# Refining a minibinder against a lumazine-binding protein

The binder covers a target surface made of an exposed β-strand, the helices beside it and a charged loop leading into the strand. The target is a lumazine-binding protein from Phyllobacteriaceae, and the minibinder has 79 residues. All structures here are predictions, and every binding outcome is computed from them rather than measured.

Target sequence: MTSDIAEVESAVWAYLNALHDGDVAGLARVFAPTSALYASAEGAATALAIEPWLDRVRNRKSARDSGYDARNQIHSIEVVGDMAMAKVSSVFPPKQFTDFLSLVRTNEGWRIAAKTYHAEDVPERHP

Starting binder: MPRPRRIRTARIQKRASGDYYVRPVEYRGDRLISLSPEQLPARSEAEAERLARRLLREGPGADELSIRIYDRYARLVRS

A model of the two together, with the target as the first chain:
């Protein structure tokens, strides 16, 4: 019970690191097989199942392979019993993302059950 | 009547440029909270560690303080 927050954080970092690296196997391990990604696009609620999304990751050049530093952060985690919520952000140029991750404890560890996200352009000007 | 332990950690991340970012976080039982809205820059590891120590002292007393250092890919290097 007192170790739940550490386990959830480990799962969230595994997600962020696998995402930056384009590590499809790592992403598959941290998402529940029934999970999906949700967003608002052109005024509609969209859902993308995990397997089609993994195909997109597999077929693109990762941020790491493109030479970018990992620019990911955990803003908060809250654990309630066998459920957790995390707010995180990451950068995949030219986009940056804010994710709300819902996680559940399973017999195999903590897994992401849903990702709801917001994408926006990375600011082009820097001081 | 024990209170939840407060563990405050400053996360230092090195960048390819040689610069660093620092961000304080705090664990409060079943919660983790970032203590800064944004990452804070530093120009060297020594500057990052000094900033981290300053940030760790801010706010109410914590039961444990720590610093964790990460590489440019956010992998733990030292703690």
């Amino acid at each position: 019970m007192t170790s739940d927050i550490a386990e959830v954080e480990s799962a969230v970092w595994a997600y962020l690191n696998a995402l930056h690296d384009g590590d499809v196997a790592g992403l598959a391990r941290v998402f529940a097989p029934t999970s999906a990604l949700y967003a608002s696009a052109e005024g509609a609620a969209t859902a993308l199942a995990i397997e089609p999304w993994l195909d997109r990751v597999r077929n693109r050049k990762s941020a790491r392979d493109s030479g970018y530093d990992a620019r990911n952060q955990i803003h908060s985690i809250e654990v309630v019993g066998d459920m957790a919520m995390a707010k995180v952000s990451s950068v995949f140029p030219p986009k940056q993302f804010t994710d709300f991750l819902s996680l559940v404890r399973t017999n195999e560890g903590w897994r992401i059950a849903a990702k709801t996200y917001h994408a926006e352009d990375v600011p082009e000007r820097h001081p | 009547m024990p209170r939840p332990r407060r563990i405050r950690t400053a996360r230092i991340q090195k960048r390819a440029s040689g610069d660093y970012y620092v961000r304080p976080v705090e664990y409060r039982g079943d919660r983790l909270i970032s203590l800064s809205p944004e990452q804070l820059p530093a120009r060297s590891e020594a500057e990052a560690e000094r900033l981290a120590r300053r940030l760790l002292r801010e706010g109410p007393g914590a039961d444990e303080l720590s610093i964790r250092i990460y590489d440019r890919y956010a992998r733990l290097v030292r703690s």

Binder residues D30, L32 and S34 pair backbone to backbone with target V79, I77 and H75. Other binder side chains reach the target's helical E9, W13, D21 and R64 and its loop residue D69. Each trial alters the best design so far, called the template.

## The strand edge and neighbouring helices

In trial 1, R11K with R31Y is likely a large setback. On the binder's first strand, lysine keeps the salt bridge to target E9 but loses the packing on target W13, a ring well suited to arginine's flat guanidinium group. On the third strand, Y31 rests against target E78, which R31 only grazes. Binder R23 also loses its hydrogen bonds to the target strand.

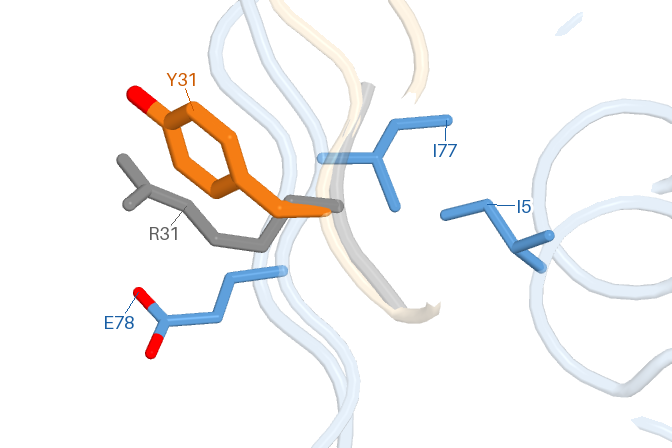
R31Y beside target I5, I77 and E78, with the old side chain gray, the new one orange and target residues blue. In every panel, a dashed line is a polar contact in that particular model; the text counts only contacts that most of the models share.

Trial 2 makes E45R and Y73N, and predicted affinity stands far below the template's. Binder position 45, in a helix, has no steady target contact in either form. In a binder loop, Y73 lies against target R64, whereas the smaller asparagine only skims that area, making it the more plausible cause.

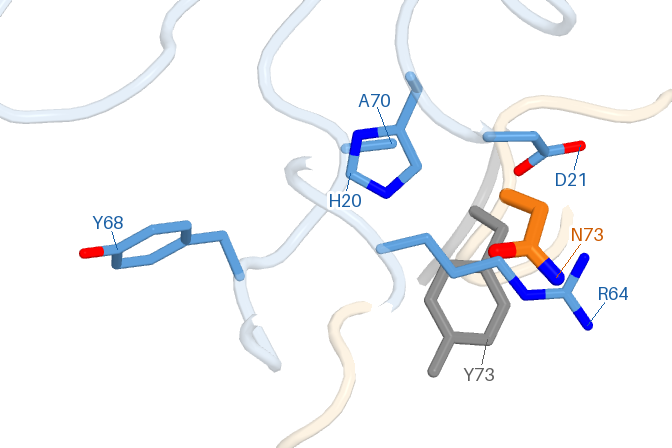
Y73N with target H20, D21, R64, Y68 and A70.

In trial 3, L32T with Y73S is modelled as a strongly affinity-reducing change. Binder L32 normally nestles against target E9 and I77, and Y73 against target R64. Shrinking both may remove too much packing, but the variant cannot be placed reliably, so its contacts are unknown.

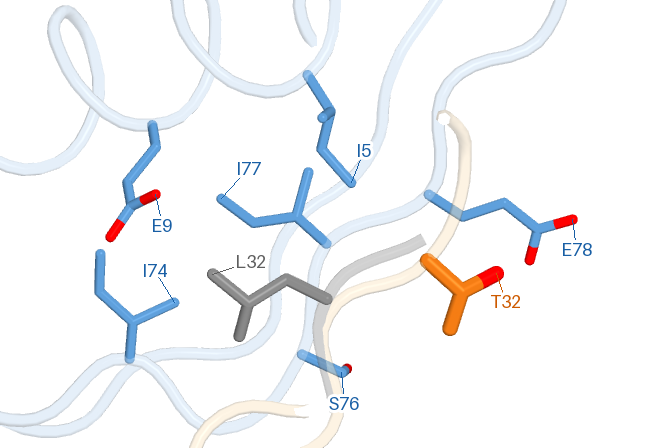
L32T among target I5, E9, I74 and I77.

With R31G and Y73N in trial 4, computed binding strength seems far lower than the template's. Binder position 31 stays marginal to the interface, while N73 again gives up the packing on target R64. Glycine may also loosen the binder's strand.

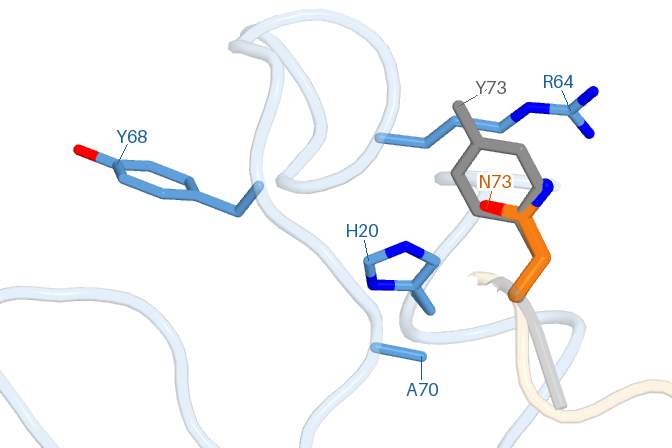
Y73N near target H20, R64, Y68 and A70.

Given R23Y and R75H in trial 5, predicted binding rises sharply. On the binder's second strand, tyrosine keeps the packing on target Q73 without arginine's hydrogen bonds to target Q73 and H75. Binder loop residue 75 withdraws, losing a salt bridge to target D21 but also escaping the like charge of target R64. Binder S17 gains hydrogen bonds to target D69. Reduced repulsion and a better-held loop may explain the gain, though neither substitution is tested alone. Both enter the template, in which binder Y73 meets target N17 and D21.

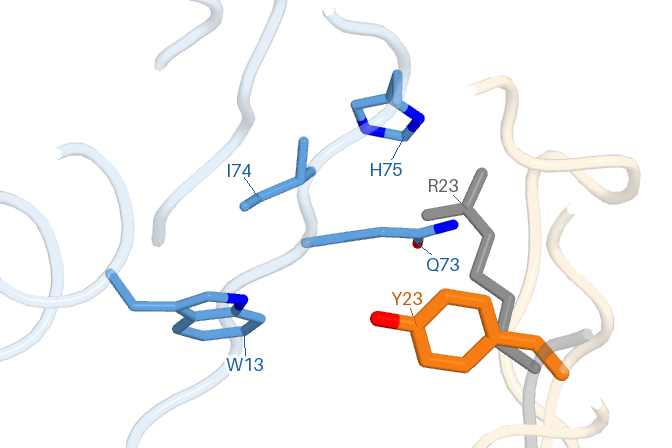
R23Y with target W13, Q73, I74 and H75.

## Along the paired strands

In trial 6, S17V with L32E is likely a major setback. No dependable arrangement of the complex emerges. Chemically, valine lacks the hydroxyl that serine offers target D69, and glutamate would put a negative charge where leucine touches target I5 and the acidic E9.

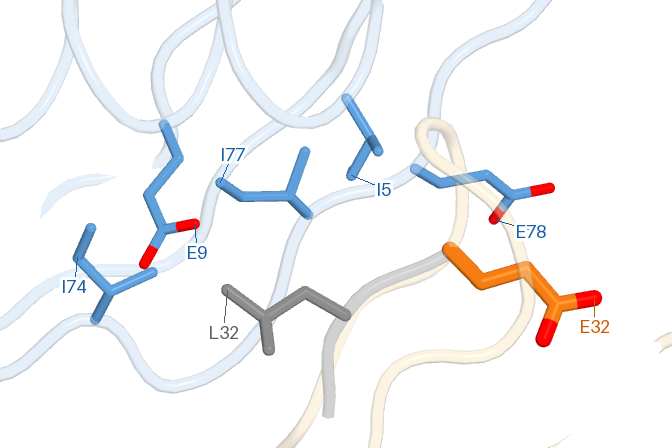
L32E, with the variant laid onto the earlier design's pose, near target I5, E9 and I77.

After L32F and Y73L in trial 7, expected affinity stands far below the template's. Phenylalanine keeps the backbone pairing and spreads onto target I74, S76 and I77. Leucine at binder position 73, however, loses tyrosine's hold on target N17 and D21. That polar patch may matter more than the added packing, or the phenylalanine may crowd its site.

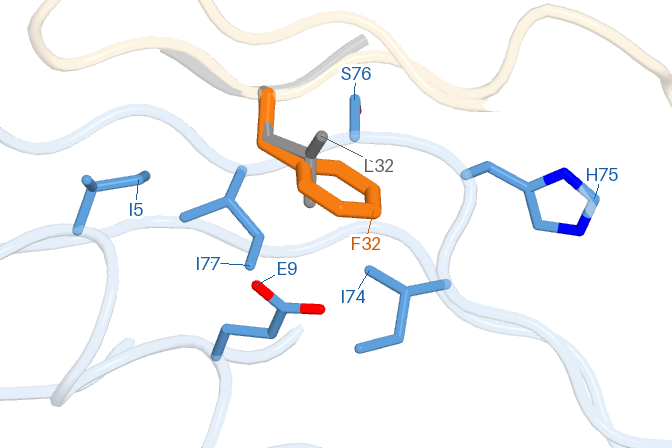
L32F among target I5, E9, I74, S76 and I77.

Trial 8, D30N with Y73R, is predicted to be a roughly affinity-neutral change. In its binder loop, N30 preserves the pairing with target V79 and adds a hydrogen bond to that backbone. Binder R73 holds target N17 and forms a salt bridge with D21, perhaps offset by the nearby target R64. The template is unchanged.

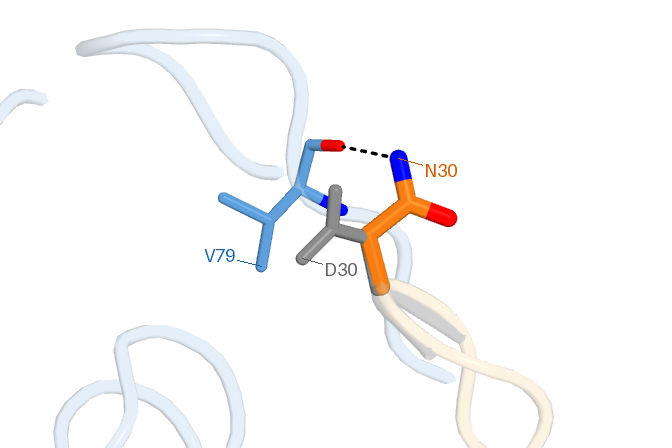
D30N against target V79.

## The charged loop of the target

With R15S and A74G in trial 9, modelled binding strength seems much lower than the template's. On the binder's first strand, residue 15 trades a hydrogen bond to the backbone of target A70 for one to D69. Glycine removes the methyl group resting on target W13, and neighbouring binder Y73 loses contacts with target N17, suggesting a looser binder loop.

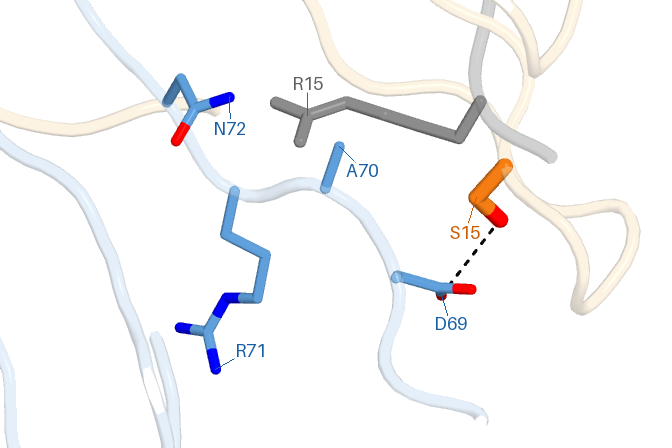
R15S beside target D69, A70, R71 and N72.

Given R15S and Q39E in trial 10, predicted binding rises. Binder S15 again bonds to target D69. Binder loop residue 39 gives up a hydrogen bond to the backbone of target N72, and its new carboxylate forms a salt bridge with target R71, against which binder Y21 now settles too. Both substitutions join the template. Since trial 9 shares R15S, the difference lies in adding E39, keeping A74, or both.

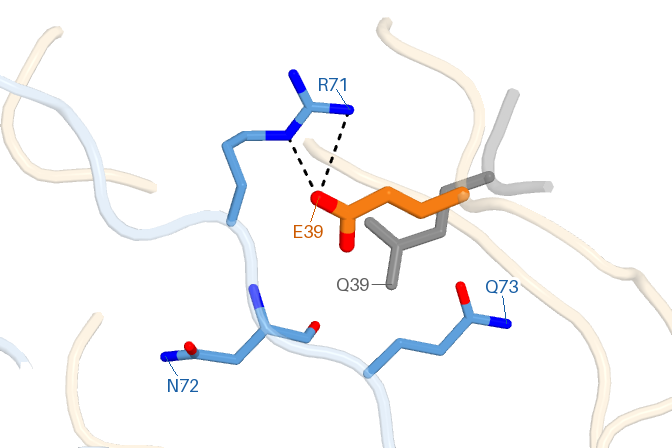
Q39E with target R71, N72 and Q73.

## Both ends of the target strand

In trial 11, G29A with D30I is likely a severe setback. Binder residue 29 still only brushes target I5, and I30 keeps the backbone pairing with target V79 but not the packing. Glycine and aspartate suit tight turns, so replacing them may strain this loop. Across the interface, binder S15 and S17 lose their hydrogen bonds to target D69.

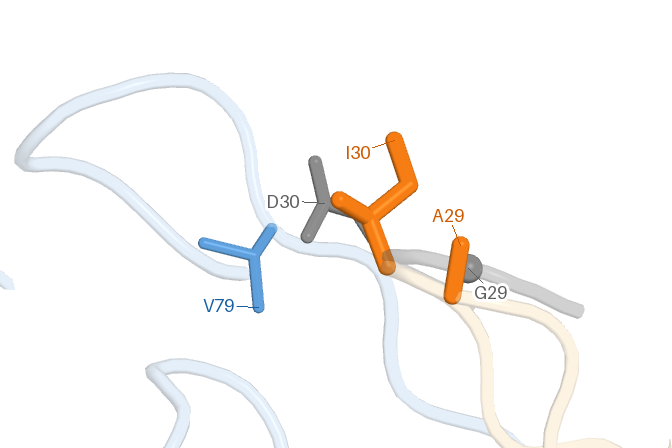
G29A and D30I near target V79.

After R31L and R72Y in trial 12, computed affinity stands far below the template's. Binder L31 loses the packing on target E78. Binder loop residue 72 exchanges repulsion from target R64 for hydrogen bonds with target N17 and D21. Attractive as that looks, binder S15 and S17 again lose their bonds to target D69, so the local gain may cost the wider fit.

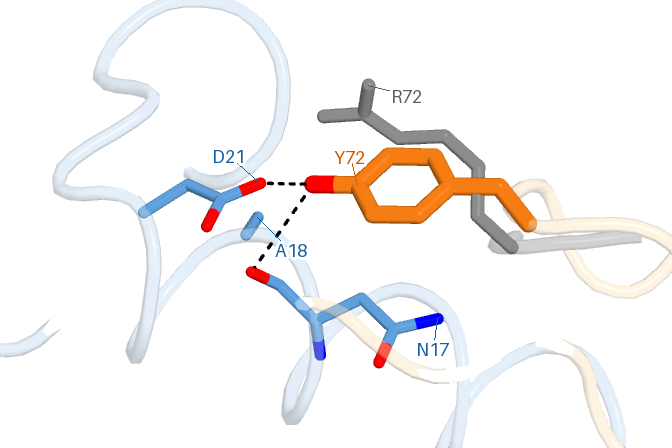
R72Y, with the old binder laid onto the new pose, beside target N17, A18 and D21.

Trial 13, L32R with E38I, is modelled as a strongly affinity-reducing change. Arginine adds a salt bridge to target E9 and a hydrogen bond to the backbone of target I74, while binder loop residue 38 loses a faint contact with target Q73. Partly burying a charge may be costly, and both serines once more lose their bonds to target D69.

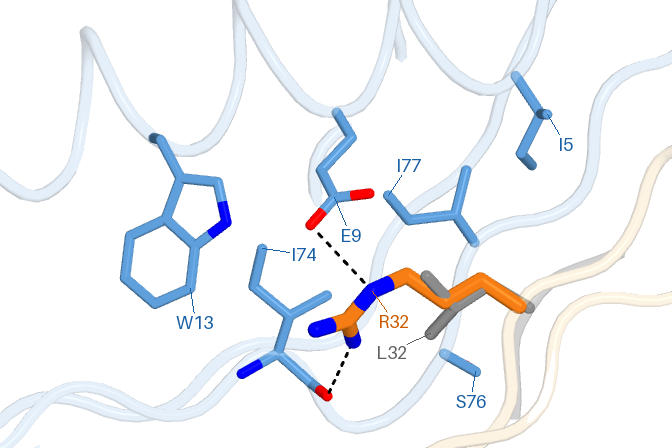
L32R among target I5, E9, W13, I74 and I77.

## Where the target loop meets the strand

With A16V and S17A in trial 14, predicted binding strength seems far lower than the template's. In this binder loop, V16 gains packing and a backbone hydrogen bond with target D69, but A17 hardly reaches it and S15 loses its bond. Nonpolar contact appears a poor replacement for hydroxyls around a carboxylate.

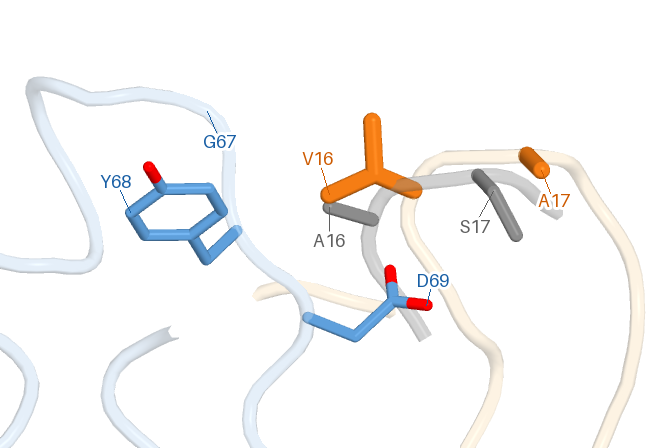
A16V and S17A, with the old binder laid onto the new pose, near target G67, Y68 and D69.

Given S17G and E39A in trial 15, expected binding drops. Both binder positions still make backbone hydrogen bonds, but the hydroxyl bond to target D69 and the salt bridge to target R71 disappear. Binder Y73 also loses contacts with target D21, so several losses may contribute.

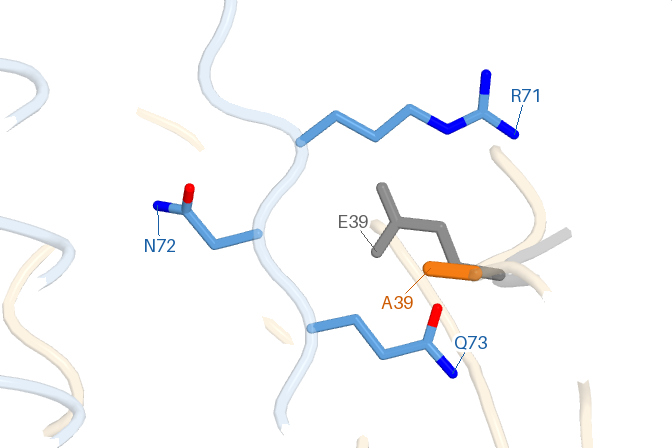
E39A beside target R71, N72 and Q73.

In trial 16, S34D with E39P is likely a wash. On the binder's third strand, D34 keeps serine's bonds to target Q73 and H75 and adds packing on Q73. Proline lies against target R71 and Q73 without a salt bridge, while binder R11 regains one with target E9. The bridge to R71 thus seems replaceable when other contacts compensate. The template stays.

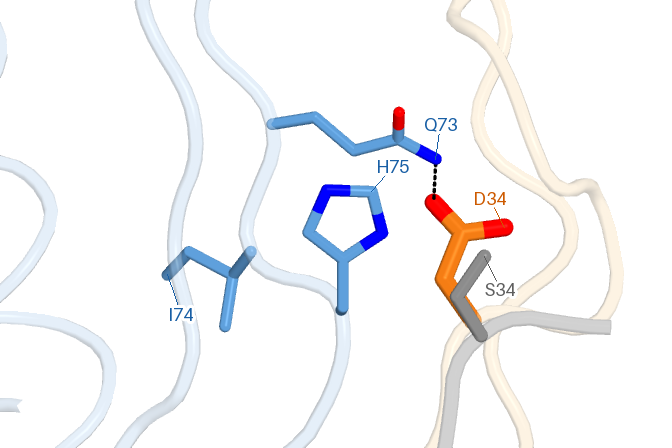
S34D with target Q73, I74 and H75.

## The interface as a whole

The best design comes from trial 10. It carries R15S, R23Y, Q39E and R75H and is predicted to bind far better than the start, with a confidently modelled interface.

Final binder: MPRPRRIRTARIQKSASGDYYVYPVEYRGDRLISLSPEELPARSEAEAERLARRLLREGPGADELSIRIYDRYAHLVRS

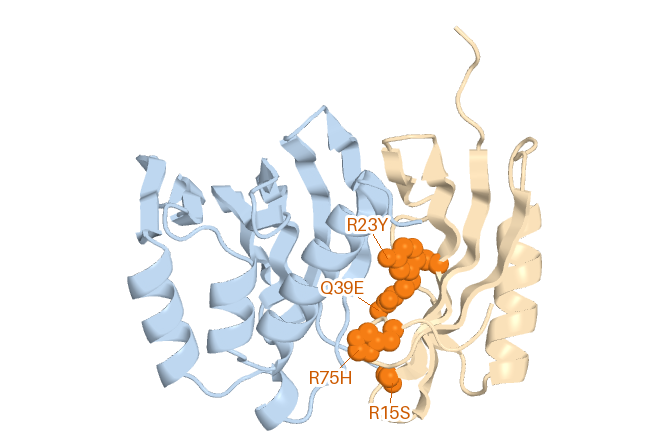
The final complex, with the target pale blue, the binder pale orange and side chains that differ from the start as orange spheres.

Because substitutions come in pairs, preferences at single positions are inferences. The predictions favor a binder whose residues 30, 32 and 34 pair with the target strand, with leucine at 32, small polar side chains at 30 and 34, and Y23 lying against target Q73. At the target loop, they favor serines at binder positions 15 and 17 bonding to D69, and a residue at 39 that covers R71, such as glutamate or, alongside binder D34, proline. Over the helices, they favor binder R11 and A74 against target W13, and a long polar side chain at 73, tyrosine or arginine, reaching target N17 and D21.

They disfavor short or purely nonpolar residues at binder position 73, nonpolar replacements in the 29–30 turn, glycine at 74 and possibly a positive charge at 75 near target R64. Above all, they disfavor new local contacts that come at the expense of the hydrogen bonds around target D69.